The target is an Spx/MgsR family transcriptional regulator from Helicobacter.

Target sequence: MKKCAKIYGIRNCGSVQKALKFLELANVRYDFIDFKLNPPSQADITRWCEIFGIESLLNSKGMTYKKLGLGKQNLNLEDKLKQIEQHPTLIKRPIIEIYETLDTKQPKEFLIGFDETKYKATFSDS

Starting nanobody, numbered sequentially along the chain: EVQLVESGGGVVQPGGSLRLSCVASRINYRIYAVAWYRQTPGNQRDWLATILFLGTPNYADSVKGRFTVSRDNAKNTVYLQMNSLRPEDTALYYCRDGRYGYWGQGTLVTVSS

Backbone model:
């Protein structure tokens, strides 16, 4: 049974490009959702925080994180979520949600970032 | 390296119940979303249920009404309660999160009279 996916990120990001190439070669059906064209809502960000945790969601090694000085601030969770909403480039990419079909309301599996070993473990059995 | 570790499997009669547990192999690893799977020999792993950090569940149709996923975040533990067990529920059961995504050894559930 083939898996269907939504992949979120920024198209020019190297990790996103690697993930897209992997999905194409594995014949995975997907929709790409560009953060710059379709910025994530507060509800999206909160849901992803429930899935991955705030520290895994933040791109702490990225330029936006460094320019905003977030490592030097003692932000609580709510403030971090507000920063992400204002600056979507803070989100680690890609985010992948895996569905039975793309019409299904609830995804069954989730991935964050690109990791070829994890992608093989996720997509090669389905 | 962090793994999620399954436990609570065993042998049970048809109609019985078991509760499986899923914990992290490292003390300071906070468990967020977890998905449960099972696998019989020669077959692909089947998705059973997913639970988000605040407790929202999602179930495969094959187990709705018999299995319940839950969590105790103070104990950093996710559970799979399995009721009304049948011989076809005999399988190796796994829990998995999306951050590290590797398969552990699983916990064996055997349903037989």

All structures here are computed, and the effect of each replacement is inferred from a model's assessment of the interface rather than measured.

## Design 1: R96Y

R96, in the binder's CDR3, forms a salt bridge with the target's E109 and a hydrogen bond with its T122. With tyrosine here, the nanobody is far less likely to bind, by the model, which cannot place it reliably on the target. Tyrosine lacks the charge and flexibility of arginine, so it is probably a poor partner for the glutamate. The starting sequence remains the working design.

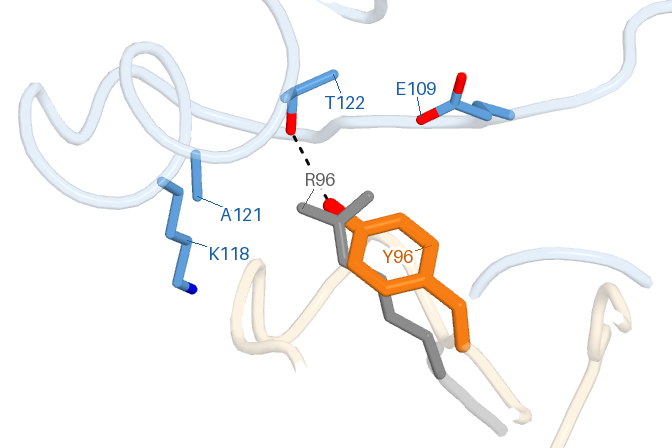
R96Y near E109 and T122, with the old side chain in gray, the new one in orange and target residues in blue. These views use one predicted model apiece and draw its polar contacts as dashes; the text goes by what most predictions agree on, which may be fewer bonds.

## Design 2: R99A

Also in CDR3, R99 lies against the target's F52 and S56 and hydrogen-bonds to S56, while its backbone bonds to the target's K118. Replacing it with alanine is predicted to strengthen binding. Only the backbone bond remains. The arginine's contacts may not have repaid the cost of confining a long, charged side chain near a lysine. R99A enters the working design.

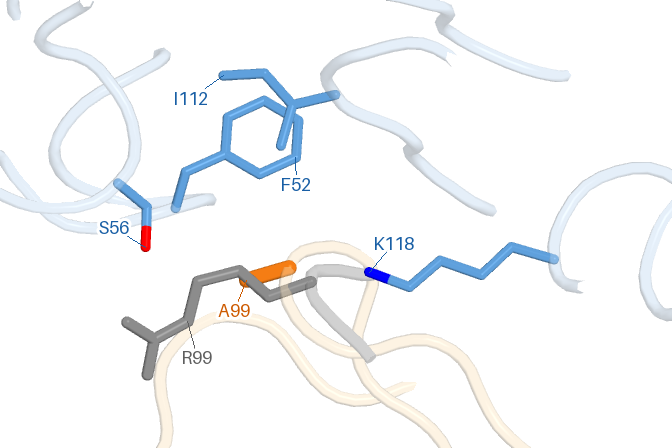
R99A with the target's F52, S56 and K118.

## Design 3: Y100N

The next CDR3 residue, Y100, hydrogen-bonds through its backbone to the target's K118. The asparagine variant is predicted to bind better. N100 only grazes K118, so the contacts do not explain the gain, although a small polar group may suit this spot better than a ring with little to do. The working design now carries R99A/Y100N.

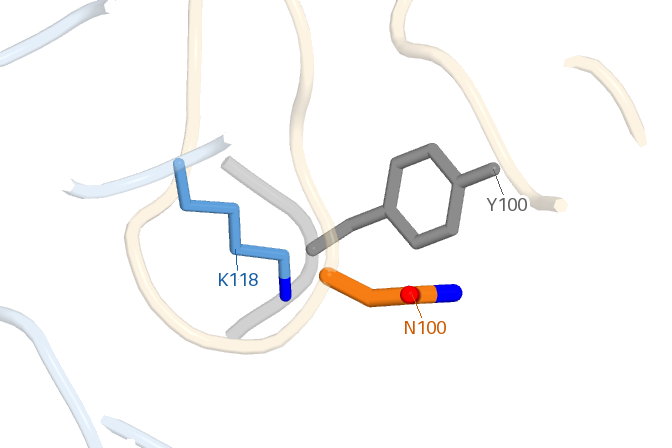
Y100N beside the target's K118.

## Design 4: L52G

In CDR2, L52 rests against the target's E50 and F110. Glycine is predicted to weaken binding greatly, and no dependable arrangement of the complex emerges. Removing the side chain probably leaves a gap in the interface and may also loosen the loop. The working design keeps leucine.

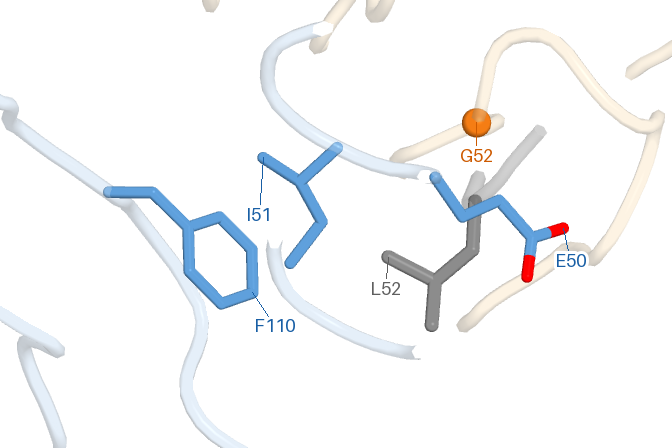
L52G with the target's E50, I51 and F110.

## Design 5: L52S

Serine now replaces the same binder leucine, which contacts the target's E50 and F110. By the model, this variant is much less likely to bind, and its position on the target is again uncertain. Serine is less flexible than glycine yet offers no rescue, which points to the leucine's nonpolar bulk as the missing ingredient. The replacement is discarded.

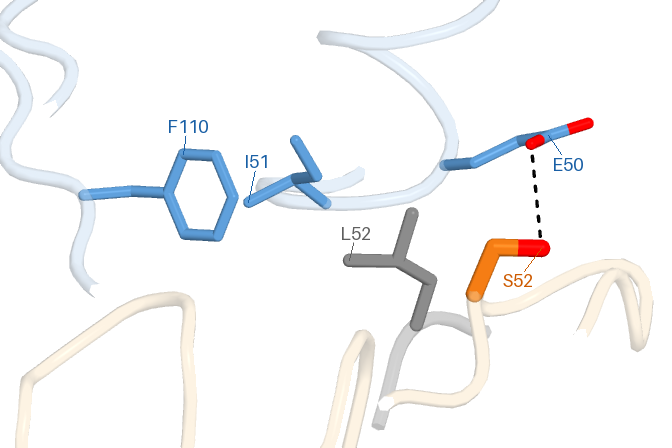
L52S with the target's E50, I51 and F110.

## Design 6: G55E

G55, further along CDR2, makes only glancing contact with the target's E50. With glutamate in its place, the nanobody is predicted to bind far worse. The model finds no convincing complex, so there are no new contacts to inspect. The added negative charge may repel E50, or the loop may need a backbone conformation that comes easily only to glycine. G55 stays.

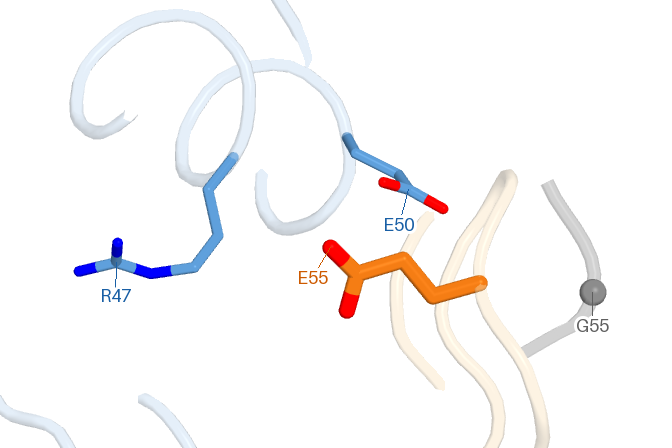
G55E laid onto the earlier design's pose, near the target's R47 and E50.

## Design 7: N58D

The binder's N58, in CDR2, lies against the target's Q106 and hydrogen-bonds to the backbone of its P107. Aspartate, though almost identical in shape, is predicted to weaken binding sharply. D58 forms a salt bridge with the target's K108, but the original contacts disappear, and the binder's A33 and L52 both lose touch with the target's F110.

Aspartate cannot donate a hydrogen bond as an amide does, and its attraction to K108 may draw the binder out of position. A new salt bridge need not improve an interface, and the working design retains N58.

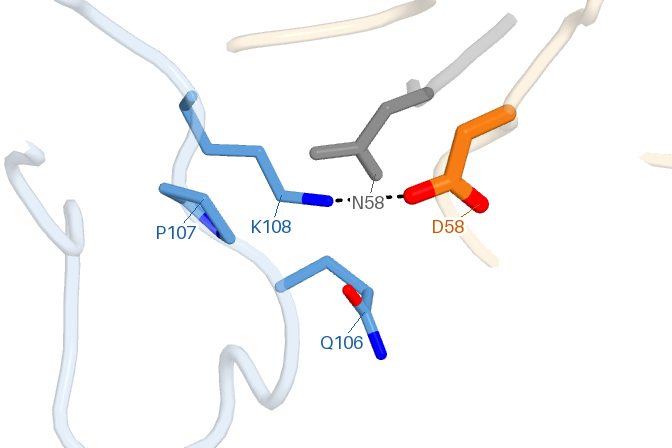
N58D with the target's Q106, P107 and K108.

## Design 8: A33F

In CDR1, A33 shares a backbone hydrogen bond with the target's I51 and nestles against both I51 and the target's F110. Phenylalanine makes the nanobody less likely to bind, by the model. F33 preserves these contacts, but the binder's T50 and N58 lose their bonds to the target backbone, and its L52 parts from F110. The ring probably takes up too much room and displaces CDR2. Alanine is kept.

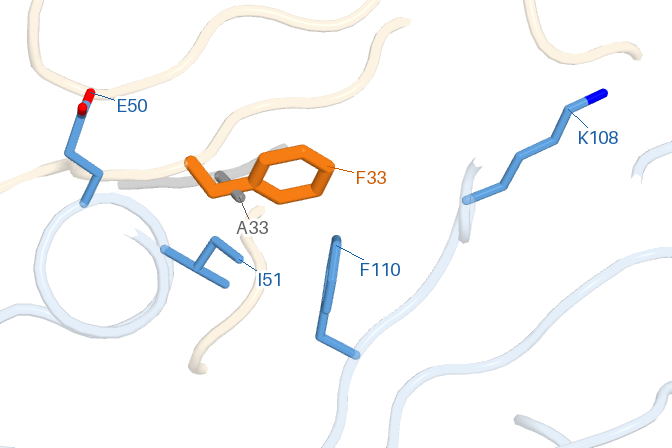
A33F with the target's I51, K108 and F110.

## Design 9: T50Y

T50, in the binder's CDR2, hydrogen-bonds to the backbone of the target's K108. The tyrosine variant is predicted to bind much worse. Its ring lies against the target's K108 and F110, but the hydrogen bond is gone, and the binder's A33 and L52 no longer reach F110. Tyrosine probably holds its hydroxyl too far out to make the bond and crowds its neighbors. The working design is unchanged.

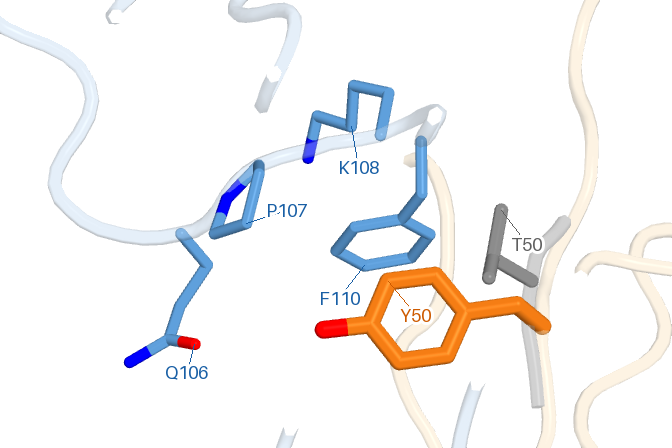
T50Y with the target's K108 and F110.

## Design 10: G98N

G98, in CDR3, lightly brushes the target's F52, F110, L111 and I112. Introducing asparagine is predicted to weaken binding. N98 makes firmer contact with F110, but the binder's R96 loses its salt bridge and its A99 loses the backbone bond to the target's K118. A polar amide is likely a poor match for these hydrophobic surroundings. The replacement is not carried forward.

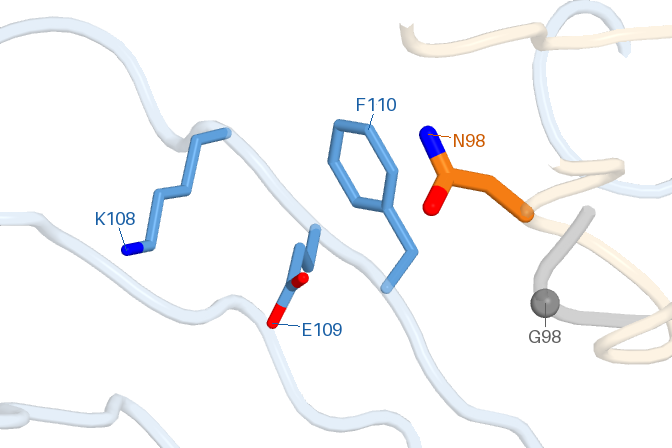
G98N with the target's K108, E109 and F110.

## Design 11: Y32N

The CDR1 residue Y32 spreads across the target's E50, I51, F52 and G53. With asparagine here, the model finds binding far less likely. N32 still touches the target's F52 and adds hydrogen bonds to that residue's backbone and to the target's S56. It covers less of the surface, however, and the binder's N58 loses its bond to the target's P107. The new polar contacts apparently cannot substitute for a broad ring, so Y32 stays.

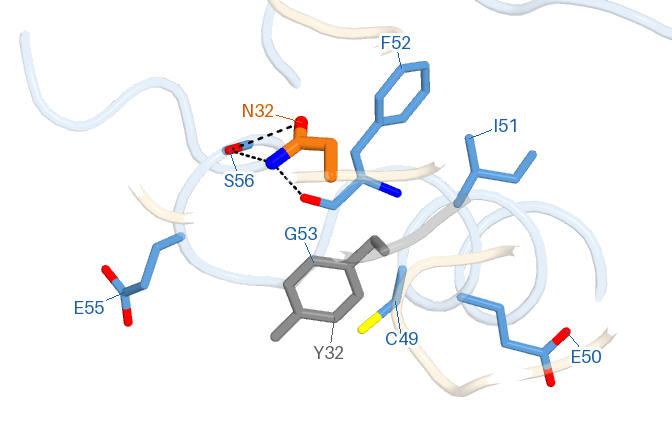
Y32N with the target's E50 through G53 and S56.

## Design 12: Y102N

Y102, at the end of CDR3, hydrogen-bonds to the target's D115 and leans on its T117 and K118. Asparagine leaves predicted binding essentially unchanged. N102 keeps only a faint contact with K118, which suggests that the tyrosine's interactions contribute little. The salt bridge made by the binder's R96 also disappears, a warning against explaining any outcome by a single contact. With nothing gained, the working design keeps Y102.

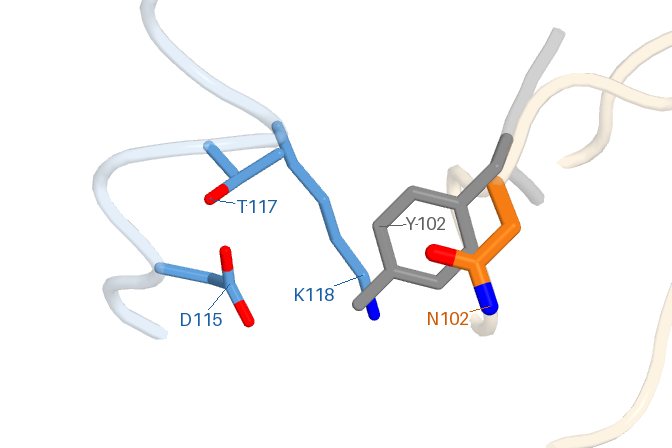
Y102N with the target's D115, T117 and K118.

## Design 13: T50S

Serine replaces the binder's T50, whose hydroxyl bonds to the backbone of the target's K108. This variant is predicted to bind worse, though the loss is smaller than with tyrosine. S50 preserves the hydrogen bond, so the local contacts do not account for the result. Threonine's methyl group may fill a small space or steady the hydroxyl, which would make it a closer fit than either a smaller or a much larger residue. T50 is retained.

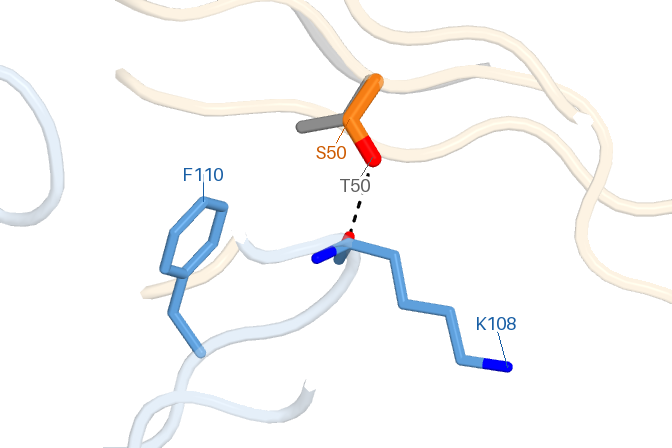
T50S with the target's K108 and F110.

## Design 14: G98L

Leucine replaces G98, the CDR3 residue that skims the target's F52, F110, L111 and I112. By the model, the nanobody is now more likely to bind. L98 settles against F110, and the binder shifts on the target. Its A33 moves its backbone hydrogen bond from the target's I51 to E50, its N58 bonds to the target's Q106, and its R96 lies more closely against the target's E109.

Asparagine is similar in size and also reached F110, so leucine's advantage probably lies in its nonpolar character, though the shift may contribute. The working design becomes G98L/R99A/Y100N.

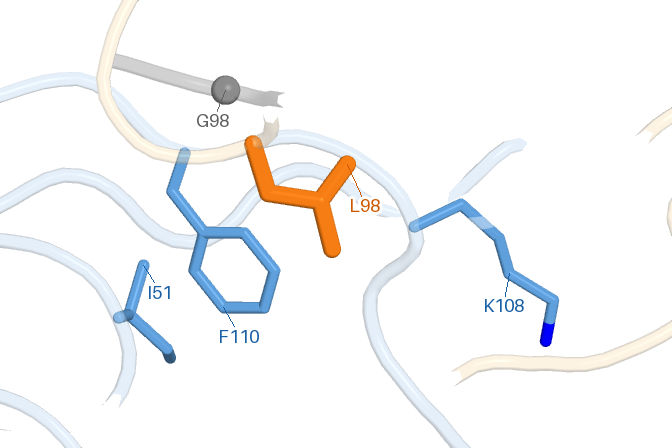
G98L with the target's I51, K108 and F110, the old binder laid onto the new pose.

## Design 15: L52G

In the shifted complex, the binder's L52 rests against the target's E50 but no longer against its F110. Glycine in this setting is predicted to weaken binding severely. G52 scarcely reaches E50, and although other CDR2 residues form new hydrogen bonds to E50, the bonds just gained by the binder's A33 and N58 are lost. Leucine's value therefore seems to extend beyond contact with F110, perhaps to supporting the loop around E50. It stays in the working design.

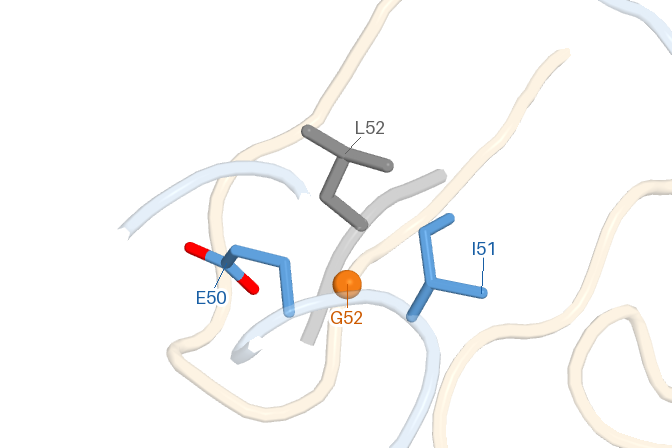
L52G with the target's E50 and I51.

## Design 16: Y32N

The binder's Y32 now covers the target's F52 and G53. When asparagine replaces it, the design is predicted to bind far worse. N32 makes only weak contact with the target from E50 to G53, and the binder's A33 and N58 lose their bonds to the target's E50 and Q106. In both arrangements, the ring appears to help seat the nanobody. The replacement is discarded.

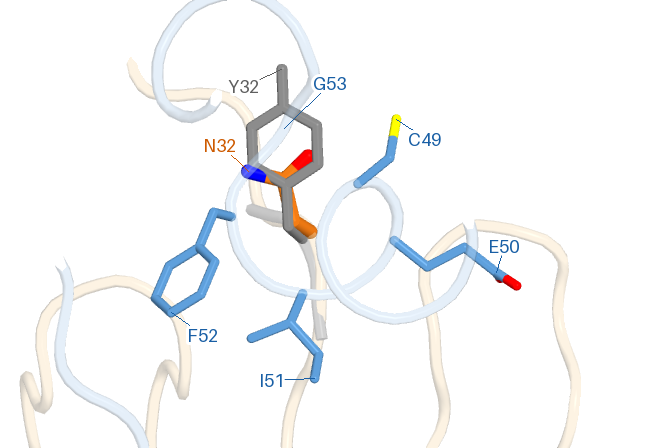
Y32N with the target's E50, I51, F52 and G53.

## What the predictions favor

The best design overall is design 14, carrying G98L/R99A/Y100N. It is predicted to bind far better than the starting nanobody, although the model is only moderately confident of its interface.

Final sequence: EVQLVESGGGVVQPGGSLRLSCVASRINYRIYAVAWYRQTPGNQRDWLATILFLGTPNYADSVKGRFTVSRDNAKNTVYLQMNSLRPEDTALYYCRDLANGYWGQGTLVTVSS

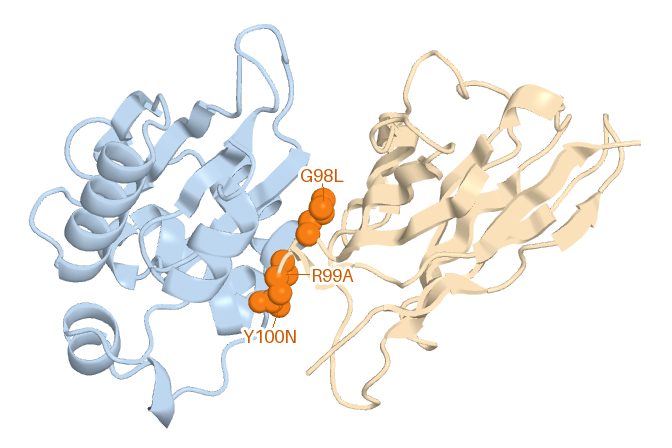
The final complex, with the target in pale blue, the binder in pale orange and side chains that differ from the start as orange spheres.

The predictions favor a binder that grips two parts of this target. Along the target's E50 to G53, they favor an aromatic ring at binder position 32, a small residue at 33 and nonpolar bulk at 52. The backbones of binder residues 33, 53 and 54 supply hydrogen bonds to E50, and glycine is preferred to glutamate at 55.

Along the target's Q106 to F110, they favor a neutral amide at binder position 58, threonine at 50, arginine at 96 opposite E109, and a hydrophobic side chain at 98 against F110. Nearby in CDR3, smaller residues do well: in the final complex, the binder's A99 touches the target's F52 and its N100 hydrogen-bonds to the target's K118. Binder position 102 tolerates the loss of its ring.

The changes to avoid, by the model, are shrinking binder residues 32, 50 or 52, forcing rings into 33, 50 or 96, adding negative charge at 55 or 58, and placing a polar amide at 98.